User: What surface of archaeal translation initiation factor 2 subunit beta does this antibody Fv cover?

Target: MEGYEQLLEKAMEELPEQGSSGERFTLEKIKGHLEGNKTILINLRKIAKDIGRDENHLLKYLLRELATPGKYDGERAILGTKVAATLINKKIKKYVSEFVYCSECGKPDTKLLIEKEVTYLRCSACGIKKPVKNI

Starting design: VH: QVQLVQSGAEVKKPGSSVKVSCKASGYTSSFQIFHWVRQAPGQGLEWMGIILLLFGLAYYNQRFKGRVTITADESTSTAYMELSSLRSEDTAVYYCARTDYDKDALAYWGQGTLVTVSS VL: DIVMTQTPLSLSVTPGQPASISCRSSQSPVHSSANRNRHWYLQKPGQSPQLLIYKVSNRASGVPDRFSGSGSGTDFTLKISRVEAEDVGVYYCMQNLFKSVTFGQGTKLEIK

Folding the sequences together gives this model.
Amino acid sequence: MEGYEQLLEKAMEELPEQGSSGERFTLEKIKGHLEGNKTILINLRKIAKDIGRDENHLLKYLLRELATPGKYDGERAILGTKVAATLINKKIKKYVSEFVYCSECGKPDTKLLIEKEVTYLRCSACGIKKPVKNI
Amino acid sequence: QVQLVQSGAEVKKPGSSVKVSCKASGYTSSFQIFHWVRQAPGQGLEWMGIILLLFGLAYYNQRFKGRVTITADESTSTAYMELSSLRSEDTAVYYCARTDYDKDALAYWGQGTLVTVSS
Amino acid sequence: DIVMTQTPLSLSVTPGQPASISCRSSQSPVHSSANRNRHWYLQKPGQSPQLLIYKVSNRASGVPDRFSGSGSGTDFTLKISRVEAEDVGVYYCMQNLFKSVTFGQGTKLEIK
């Protein structure tokens, strides 16, 4: 039986590229609030969709970069510590520069492919395929 | 329509610096690429550098050897070019230009900014 | 650095006659996808440059059919089938490799 990670990797390969199309590419600021000692993010799934990436891949990256536990709860993402919106936005920009932006042609018309346990960034605008970090 | 409006003409002394601005209007995309190009009197076009507005990532023509700094303010869709240690041969019209995404060409040009360097 | 060499540097043409401008790069692009990032600009007297031809052979919006572009590898050409008075100015070829942009020296077109 395939594990959850394997099913997620397969779904990522099939994800449409619509959110990463050229002149319509947008990156909105993170929205959220604090609840006690936790940070609640209300638009992270929308941001992932707008940039054409899997929401779990983006969340996993953020949790690692912010050194905090977290999960989705319905439409919201919950971070287990207090984190400023400015820092979250900085990490999201870093994610886009590493996993969405093509360093060879400067266009975001890209997708992630997993081949033999290596993650690749494939650019449909210039045809370059480059390895990137596994998350 | 995309329009690029540059700051006004400047007269500078040798050894000083100049900072030229370029504001884009009629466009809301987060992904914008600006170029700076100059033209000395009676001479051709010379590329100075590029900036990716979203990331603040700039790349330069090596001929300027760190005398040029290109920056941006994403919130106002404005790019800046600063040229330091000015010499008389830096007298030129300075253009900003933007790449058309699909054409990969400089489709939109500012009106140009004349910078005169004289003692 | 890639050098873009235009020939001729100056043209004097009788109205209605053809004109041709050559552009040669000092190196072939490393990737075949980059060989189409070759463009032509016209700078009319007193004006900013304007895009004329992009990606070797495509006319920009509003550019008349008498303008055409061709070429491959290191060599490409701009042709004007019938020169008109409004075509006067300086023509520049350009290559765009994203982080490395180079213009030719320019070709001044005048009417005889």
């Amino acid at each position: 039986m395939e594990g959850y990670e394997q099913l997620l990797e397969k779904a990522m390969e099939e994800l449409p590229e619509q959110g990463s199309s050229g002149e319509r590419f947008t990156l909105e600021k993170i929205k959220g609030h604090l609840e006690g000692n936790k940070t609640i993010l209300i638009n992270l799934r929308k941001i992932a969709k707008d940039i054409g990436r899997d929401e779990n891949h983006l969340l996993k990256y953020l949790l690692r970069e912010l050194a905090t536990p977290g999960k989705y709860d319905g439409e919201r993402a919950i971070l287990g510590t207090k984190v400023a919106a400015t820092l979250i936005n900085k990490k999201i920009k870093k994610y886009v520069s590493e996993f969405v932006y093509c360093s060879e042609c400067g266009k975001p018309d890209t997708k992630l492919l997993i081949e033999k346990e290596v993650t690749y960034l494939r650019c449909s605008a210039c045809g370059i395929k480059k390895p990137v970090k596994n998350i | 329509q995309v329009q690029l409006v540059q700051s006004g003409a400047e007269v500078k002394k040798p050894g000083s610096s100049v900072k030229v601005s370029c504001k884009a209007s009629g466009y809301t995309s987060s992904f914008q690429i600006f170029h700076w190009v100059r033209q000395a009197p009676g001479q051709g076009l010379e590329w100075m550098g590029i900036i990716l507005l979203l990331f603040g990532l700039a790349y330069y023509n090596q001929r300027f050897k760190g005398r040029v700094t290109i920056t941006a303010d994403e919130s106002t869709s404005t790019a800046y070019m600063e040229l330091s240690s000015l010499r008389s041969e830096d007298t030129a019209v300075y253009y900003c230009a933007r790449t058309d995404y699909d054409k990969d060409a400089l489709a939109y040009w500012g009106q140009g900014t004349l910078v005169t360097v004289s003692s | 650095d890639i050098v873009m060499t235009q020939t001729p540097l100056s043209l004097s043409v009788t109205p209605g006659q053809p004109a041709s401008i050559s552009c040669r790069s000092s190196q072939s692009p490393v990737h075949s996808s980059a060989n189409r990032n070759r463009h032509w600009y016209l700078q009319k007297p007193g004006q900013s440059p304007q895009l004329l031809i992009y990606k070797v052979s495509n006319r920009a919006s509003g550019v008349p059919d008498r303008f055409s572009g061709s070429g491959s590898g290191t060599d490409f050409t701009l042709k004007i089938s019938r020169v008109e008075a409004e075509d006067v100015g300086v023509y520049y070829c350009m290559q765009n490799l994203f982080k490395s942009v180079t213009f030719g020296q320019g070709t001044k077109l005048e009417i005889k």

Reply: It covers mostly loops, around target G22–L27, Y101–D109 and C126, plus a helical patch at K93, V96 and S97. Binder residues carry a VH or VL label, and numbering is sequential along each chain. All structures and binding outcomes here are computer predictions, not measurements.

User: Each trial is compared with the parent, the best design so far. Gain, loss or no change from VH L52→N?

Reply: A predicted loss. Leucine rests against target Y101, which the polar asparagine only grazes, and VH F31 loses contact with target G106. Reduced packing may be the cost in this parent.

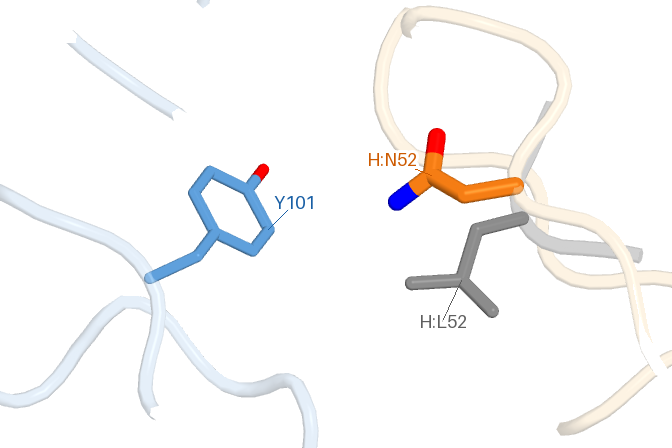
VH L52→N beside target Y101, with the old side chain gray, the new one orange and the target blue. Throughout, dashed lines are the polar contacts of just the one model drawn; the discussion ignores those that don't recur across predictions.

User: Would you keep or drop VH L54→A?

Reply: Drop it; predicted binding suffers. Alanine makes a backbone hydrogen bond to target K93 but gives up leucine's contact with target L27, suggesting that hydrophobic reach matters here.

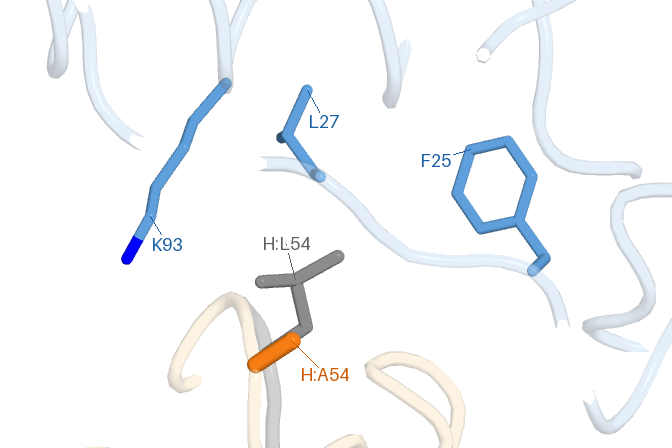
VH L54→A with target F25, L27 and K93.

User: Is a variant with VH F31→V, Y101→T and D104→W expected to keep, gain or lose binding?

Reply: It is likely to lose a great deal. In the parent, the two binder rings lie against target K107, P108 and their surroundings, while VH D104 forms a salt bridge with K107. The variant cannot be placed reliably, and the loss cannot be pinned on one mutation.

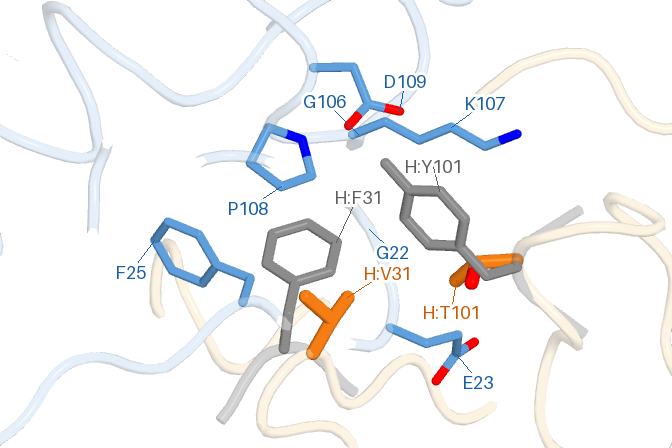
VH Y101→T and F31→V with target F25, K107, P108 and D109.

User: Can VH L52→F out-bind the parent?

Reply: No, it is predicted to fall short. Phenylalanine still meets target Y101 and also reaches G106, so the contacts do not explain the loss.

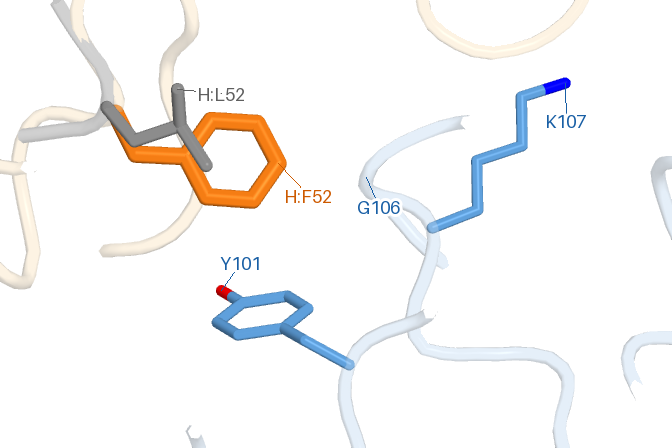
VH L52→F with target Y101, G106 and K107.

User: Gain, loss or no change from VL F98→N?

Reply: A large predicted loss. The parent's ring covers target Y101, C105 and G106, and the variant has no dependable binding geometry. A small polar amide probably cannot replace that broad nonpolar surface.

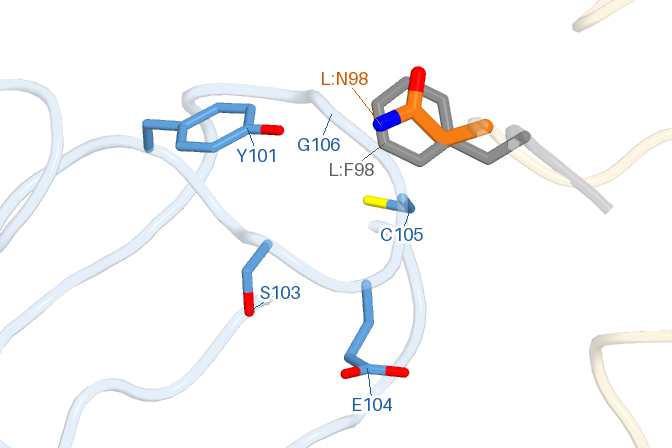
VL F98→N with target Y101, C105 and G106.

User: Would you keep or drop the combination of VH S30→Y, L52→I and Y101→N?

Reply: Drop it; predicted binding suffers badly. In the parent, VH S30 hydrogen-bonds to the backbone of target L27, VH L52 touches target Y101, and VH Y101 hydrogen-bonds to target K107 and D109. Crowding at the serine's position or removal of the ring could contribute, but the new contacts are uncertain.

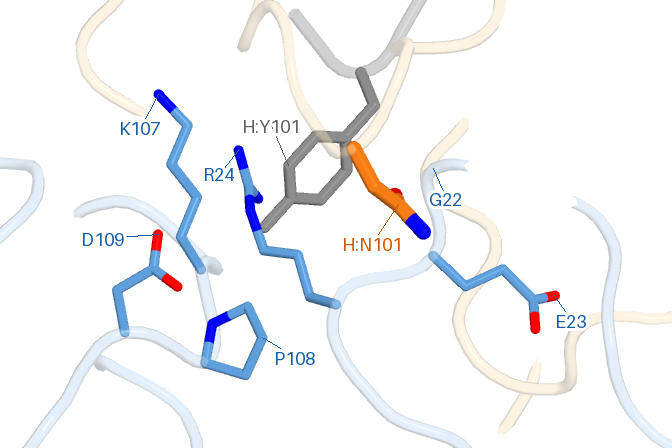
VH Y101→N with target G22, E23, K107 and D109.

User: Should VH F31→E and Y59→V with VL F98→M keep, gain or lose binding?

Reply: They are likely to lose heavily. Both phenylalanines press on target Y101 and G106, whereas VH Y59 only brushes target Y101. Losing those two rings is a plausible cause, though there is no trustworthy pose to inspect.

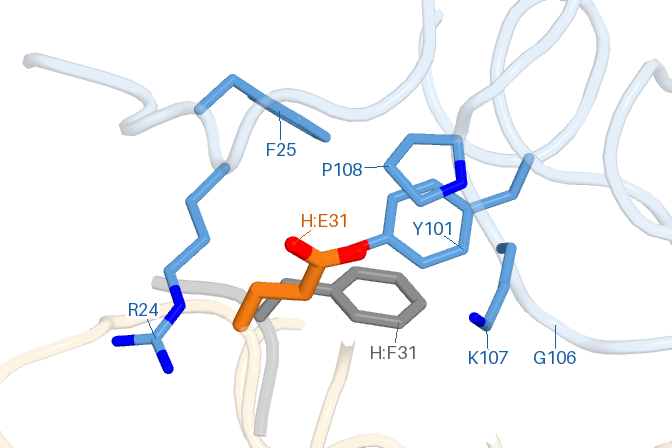
VH F31→E with target F25, Y101, G106 and K107.

User: Can VH L57→D out-bind the parent?

Reply: Yes, it is predicted to, and it becomes the parent. Neither residue holds a steady target contact, so the contacts leave this gain unexplained.

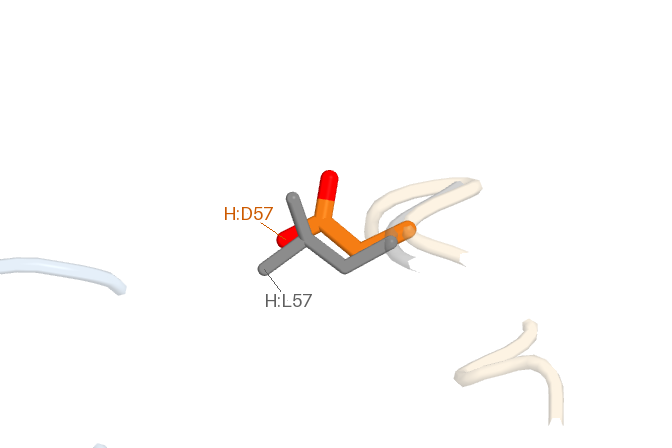
VH L57→D in close-up.

User: Gain, loss or no change from VH S29→N, F31→L and L54→F?

Reply: A predicted loss. VH F31 spans target G22, F25, Y101 and G106–P108, but leucine retains only P108. VH N29 loses serine's hydrogen bond to the target G22 backbone, and VH S30 loses its bonds to the target backbone too. VH F54 adds contact with target F25, apparently too little to compensate.

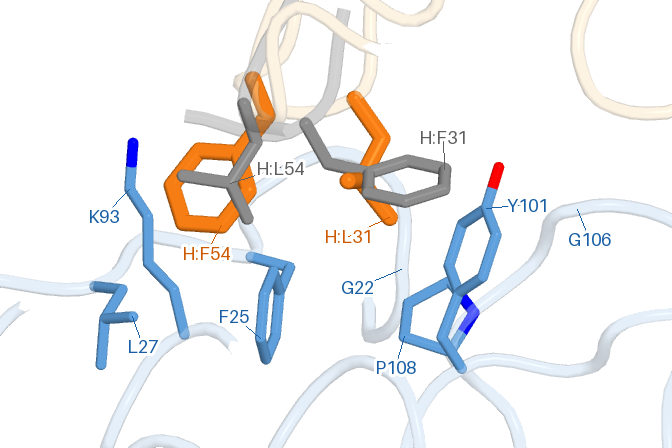
VH F31→L and L54→F with target F25, L27 and P108.

User: Would you keep or drop a variant with VH Y27→W, I33→L and F55→L?

Reply: Keep it; predicted binding improves, and all three carry forward. VH L55 retains target V96, S97 and Y101 and adds K93, while VH D57 now hydrogen-bonds to S97. VH W27 gives up target E23, and VH position 33 stays peripheral. Leucine may fit the helix better, but this trial does not isolate it.

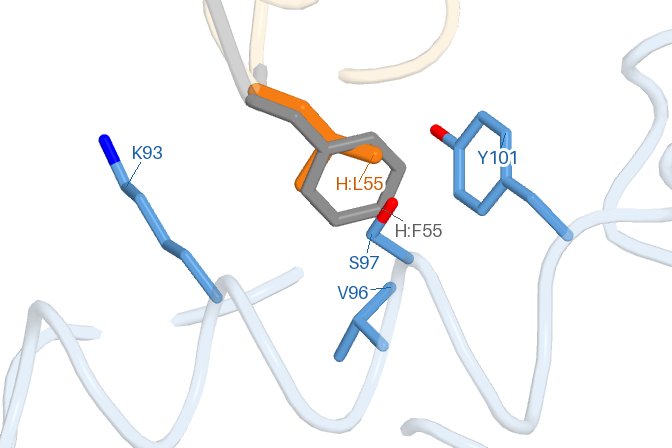
VH F55→L with target K93, V96, S97 and Y101.

User: Is VH L53→I expected to keep, gain or lose binding?

Reply: It is likely to keep it, and the parent stays. Neither of these similar side chains steadily engages the target.

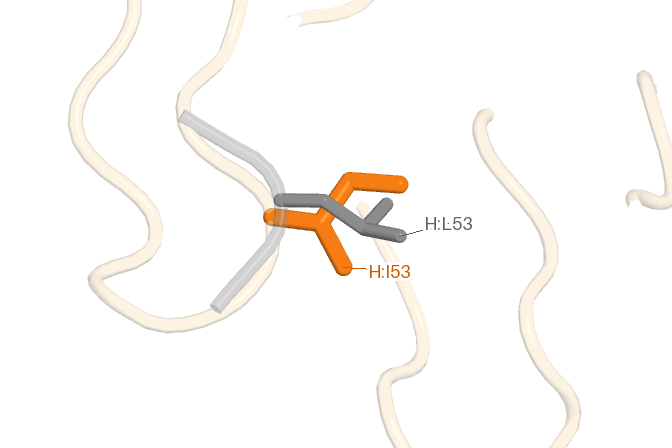
VH L53→I in close-up.

User: Can VL V56→I out-bind the parent?

Reply: No, the prediction is a tie, so the parent stands. This CDR-L2 position has no lasting target contact with either residue.

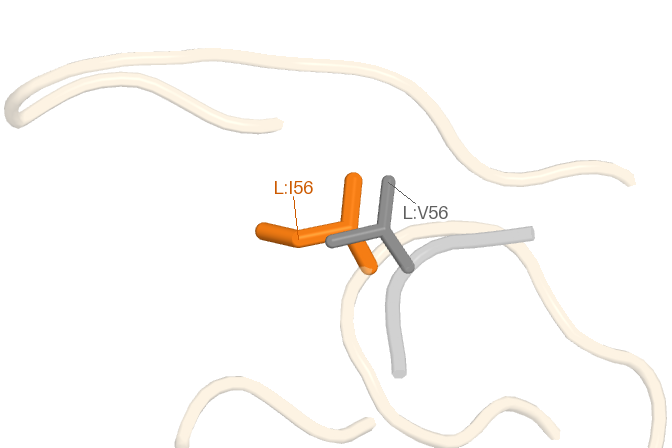
VL V56→I in close-up.

User: Gain, loss or no change from VH Y101→D and D102→T with VL K99→T?

Reply: A large predicted loss. VH Y101 bridges target G22–E23 and K107–D109, while the other two residues hardly reach the target. The variant's placement is uncertain, but trading that ring for a negative charge near target E23 and D109 is the likeliest cause.

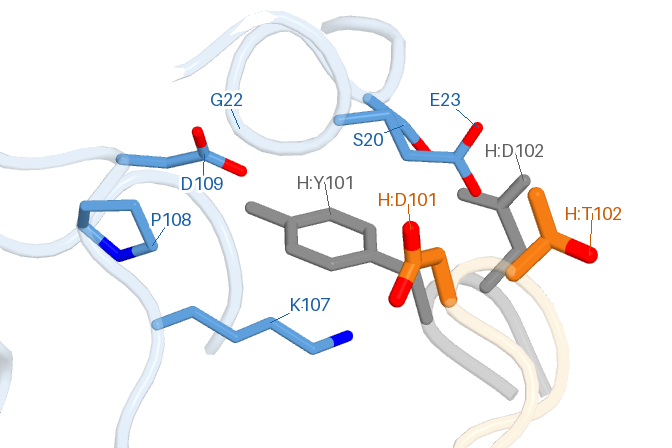
VH Y101→D and D102→T with target S20, E23, K107 and D109.

User: Would you keep or drop VH L52→N on the current parent?

Reply: Keep it; predicted binding now improves, making this the parent. Asparagine again only skims target Y101, and VH S30 gains target F25, while VH F31 and Y101 lose target G106 and P108, respectively. These contacts do not clearly explain the reversal, though the nearby mutations at VH 55 and 57 may change what fits.

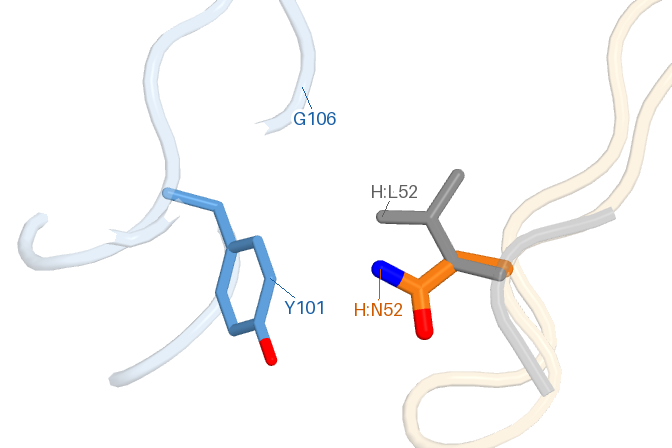
VH L52→N with target Y101 and G106.

User: Should VH D57→I keep, gain or lose binding?

Reply: It is likely to keep it, so aspartate stays. Isoleucine forfeits the hydrogen bond to target S97, which suggests that bond is dispensable.

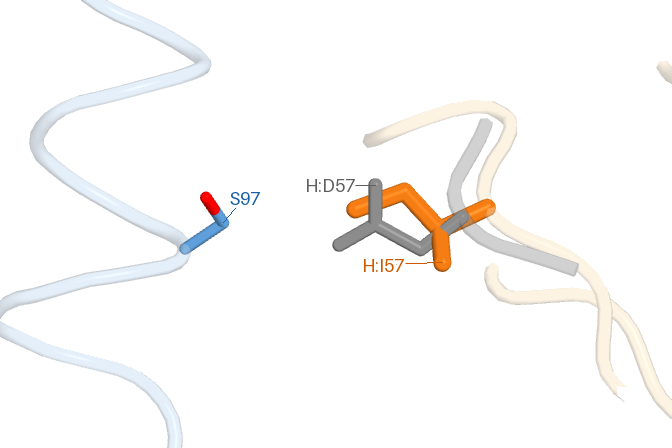
VH D57→I with target S97.

User: Can VH S29→R with VL V56→I out-bind the parent?

Reply: Yes, the pair is predicted to, and both carry forward. Arginine keeps serine's contact with target E23 and adds a salt bridge to it. VL I56 still has no steady target contact and is neutral alone on an earlier parent, so the charge pairing probably supplies the gain.

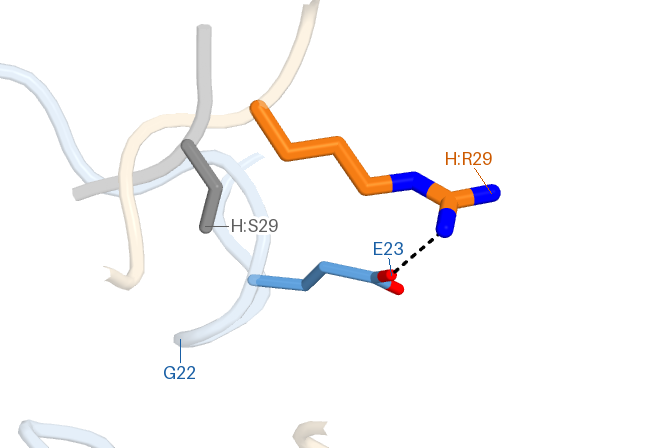
VH S29→R with target G22 and E23.

User: Which design is best overall?

Reply: The one carrying VH Y27→W, S29→R, I33→L, L52→N, F55→L and L57→D with VL V56→I. Its predicted binding is far better than the starting design's, and its interface is confidently modelled.

Final design: VH: QVQLVQSGAEVKKPGSSVKVSCKASGWTRSFQLFHWVRQAPGQGLEWMGIINLLLGDAYYNQRFKGRVTITADESTSTAYMELSSLRSEDTAVYYCARTDYDKDALAYWGQGTLVTVSS VL: DIVMTQTPLSLSVTPGQPASISCRSSQSPVHSSANRNRHWYLQKPGQSPQLLIYKISNRASGVPDRFSGSGSGTDFTLKISRVEAEDVGVYYCMQNLFKSVTFGQGTKLEIK

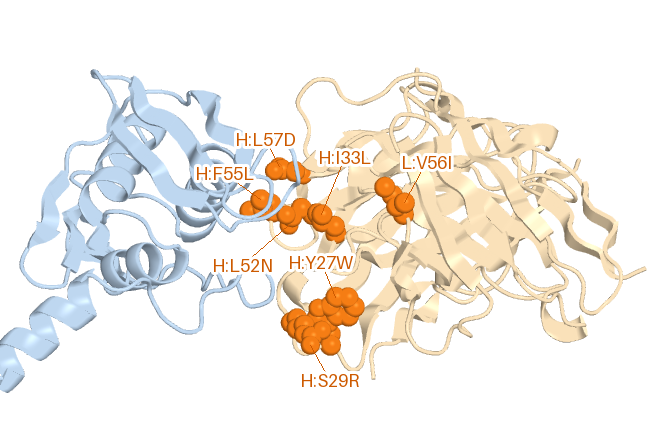
The final complex, with the target pale blue, the binder pale orange and side chains that differ from the start as orange spheres.

User: What does this target want from a binder?

Reply: The predictions favor aromatic side chains against its loops. The clearest case is VL F98 over target C105 and G106. VH F31 and Y101 near target E23 and K107 also appear important, though that evidence comes from combined mutations.

They also favor leucine at VH 54 against target L27 and, less certainly, leucine at VH 55 on the helix and arginine at VH 29 opposite target E23. The best design retains VH E74 and D104 paired with target K93 and K107, although neither is tested alone. VH 57 accepts aspartate or isoleucine, while the preference at VH 52 depends on the rest of the binder.

The predictions argue against replacing the three central rings with smaller or charged residues, trimming VH 54 to alanine, or assuming that extra contacts mean tighter binding.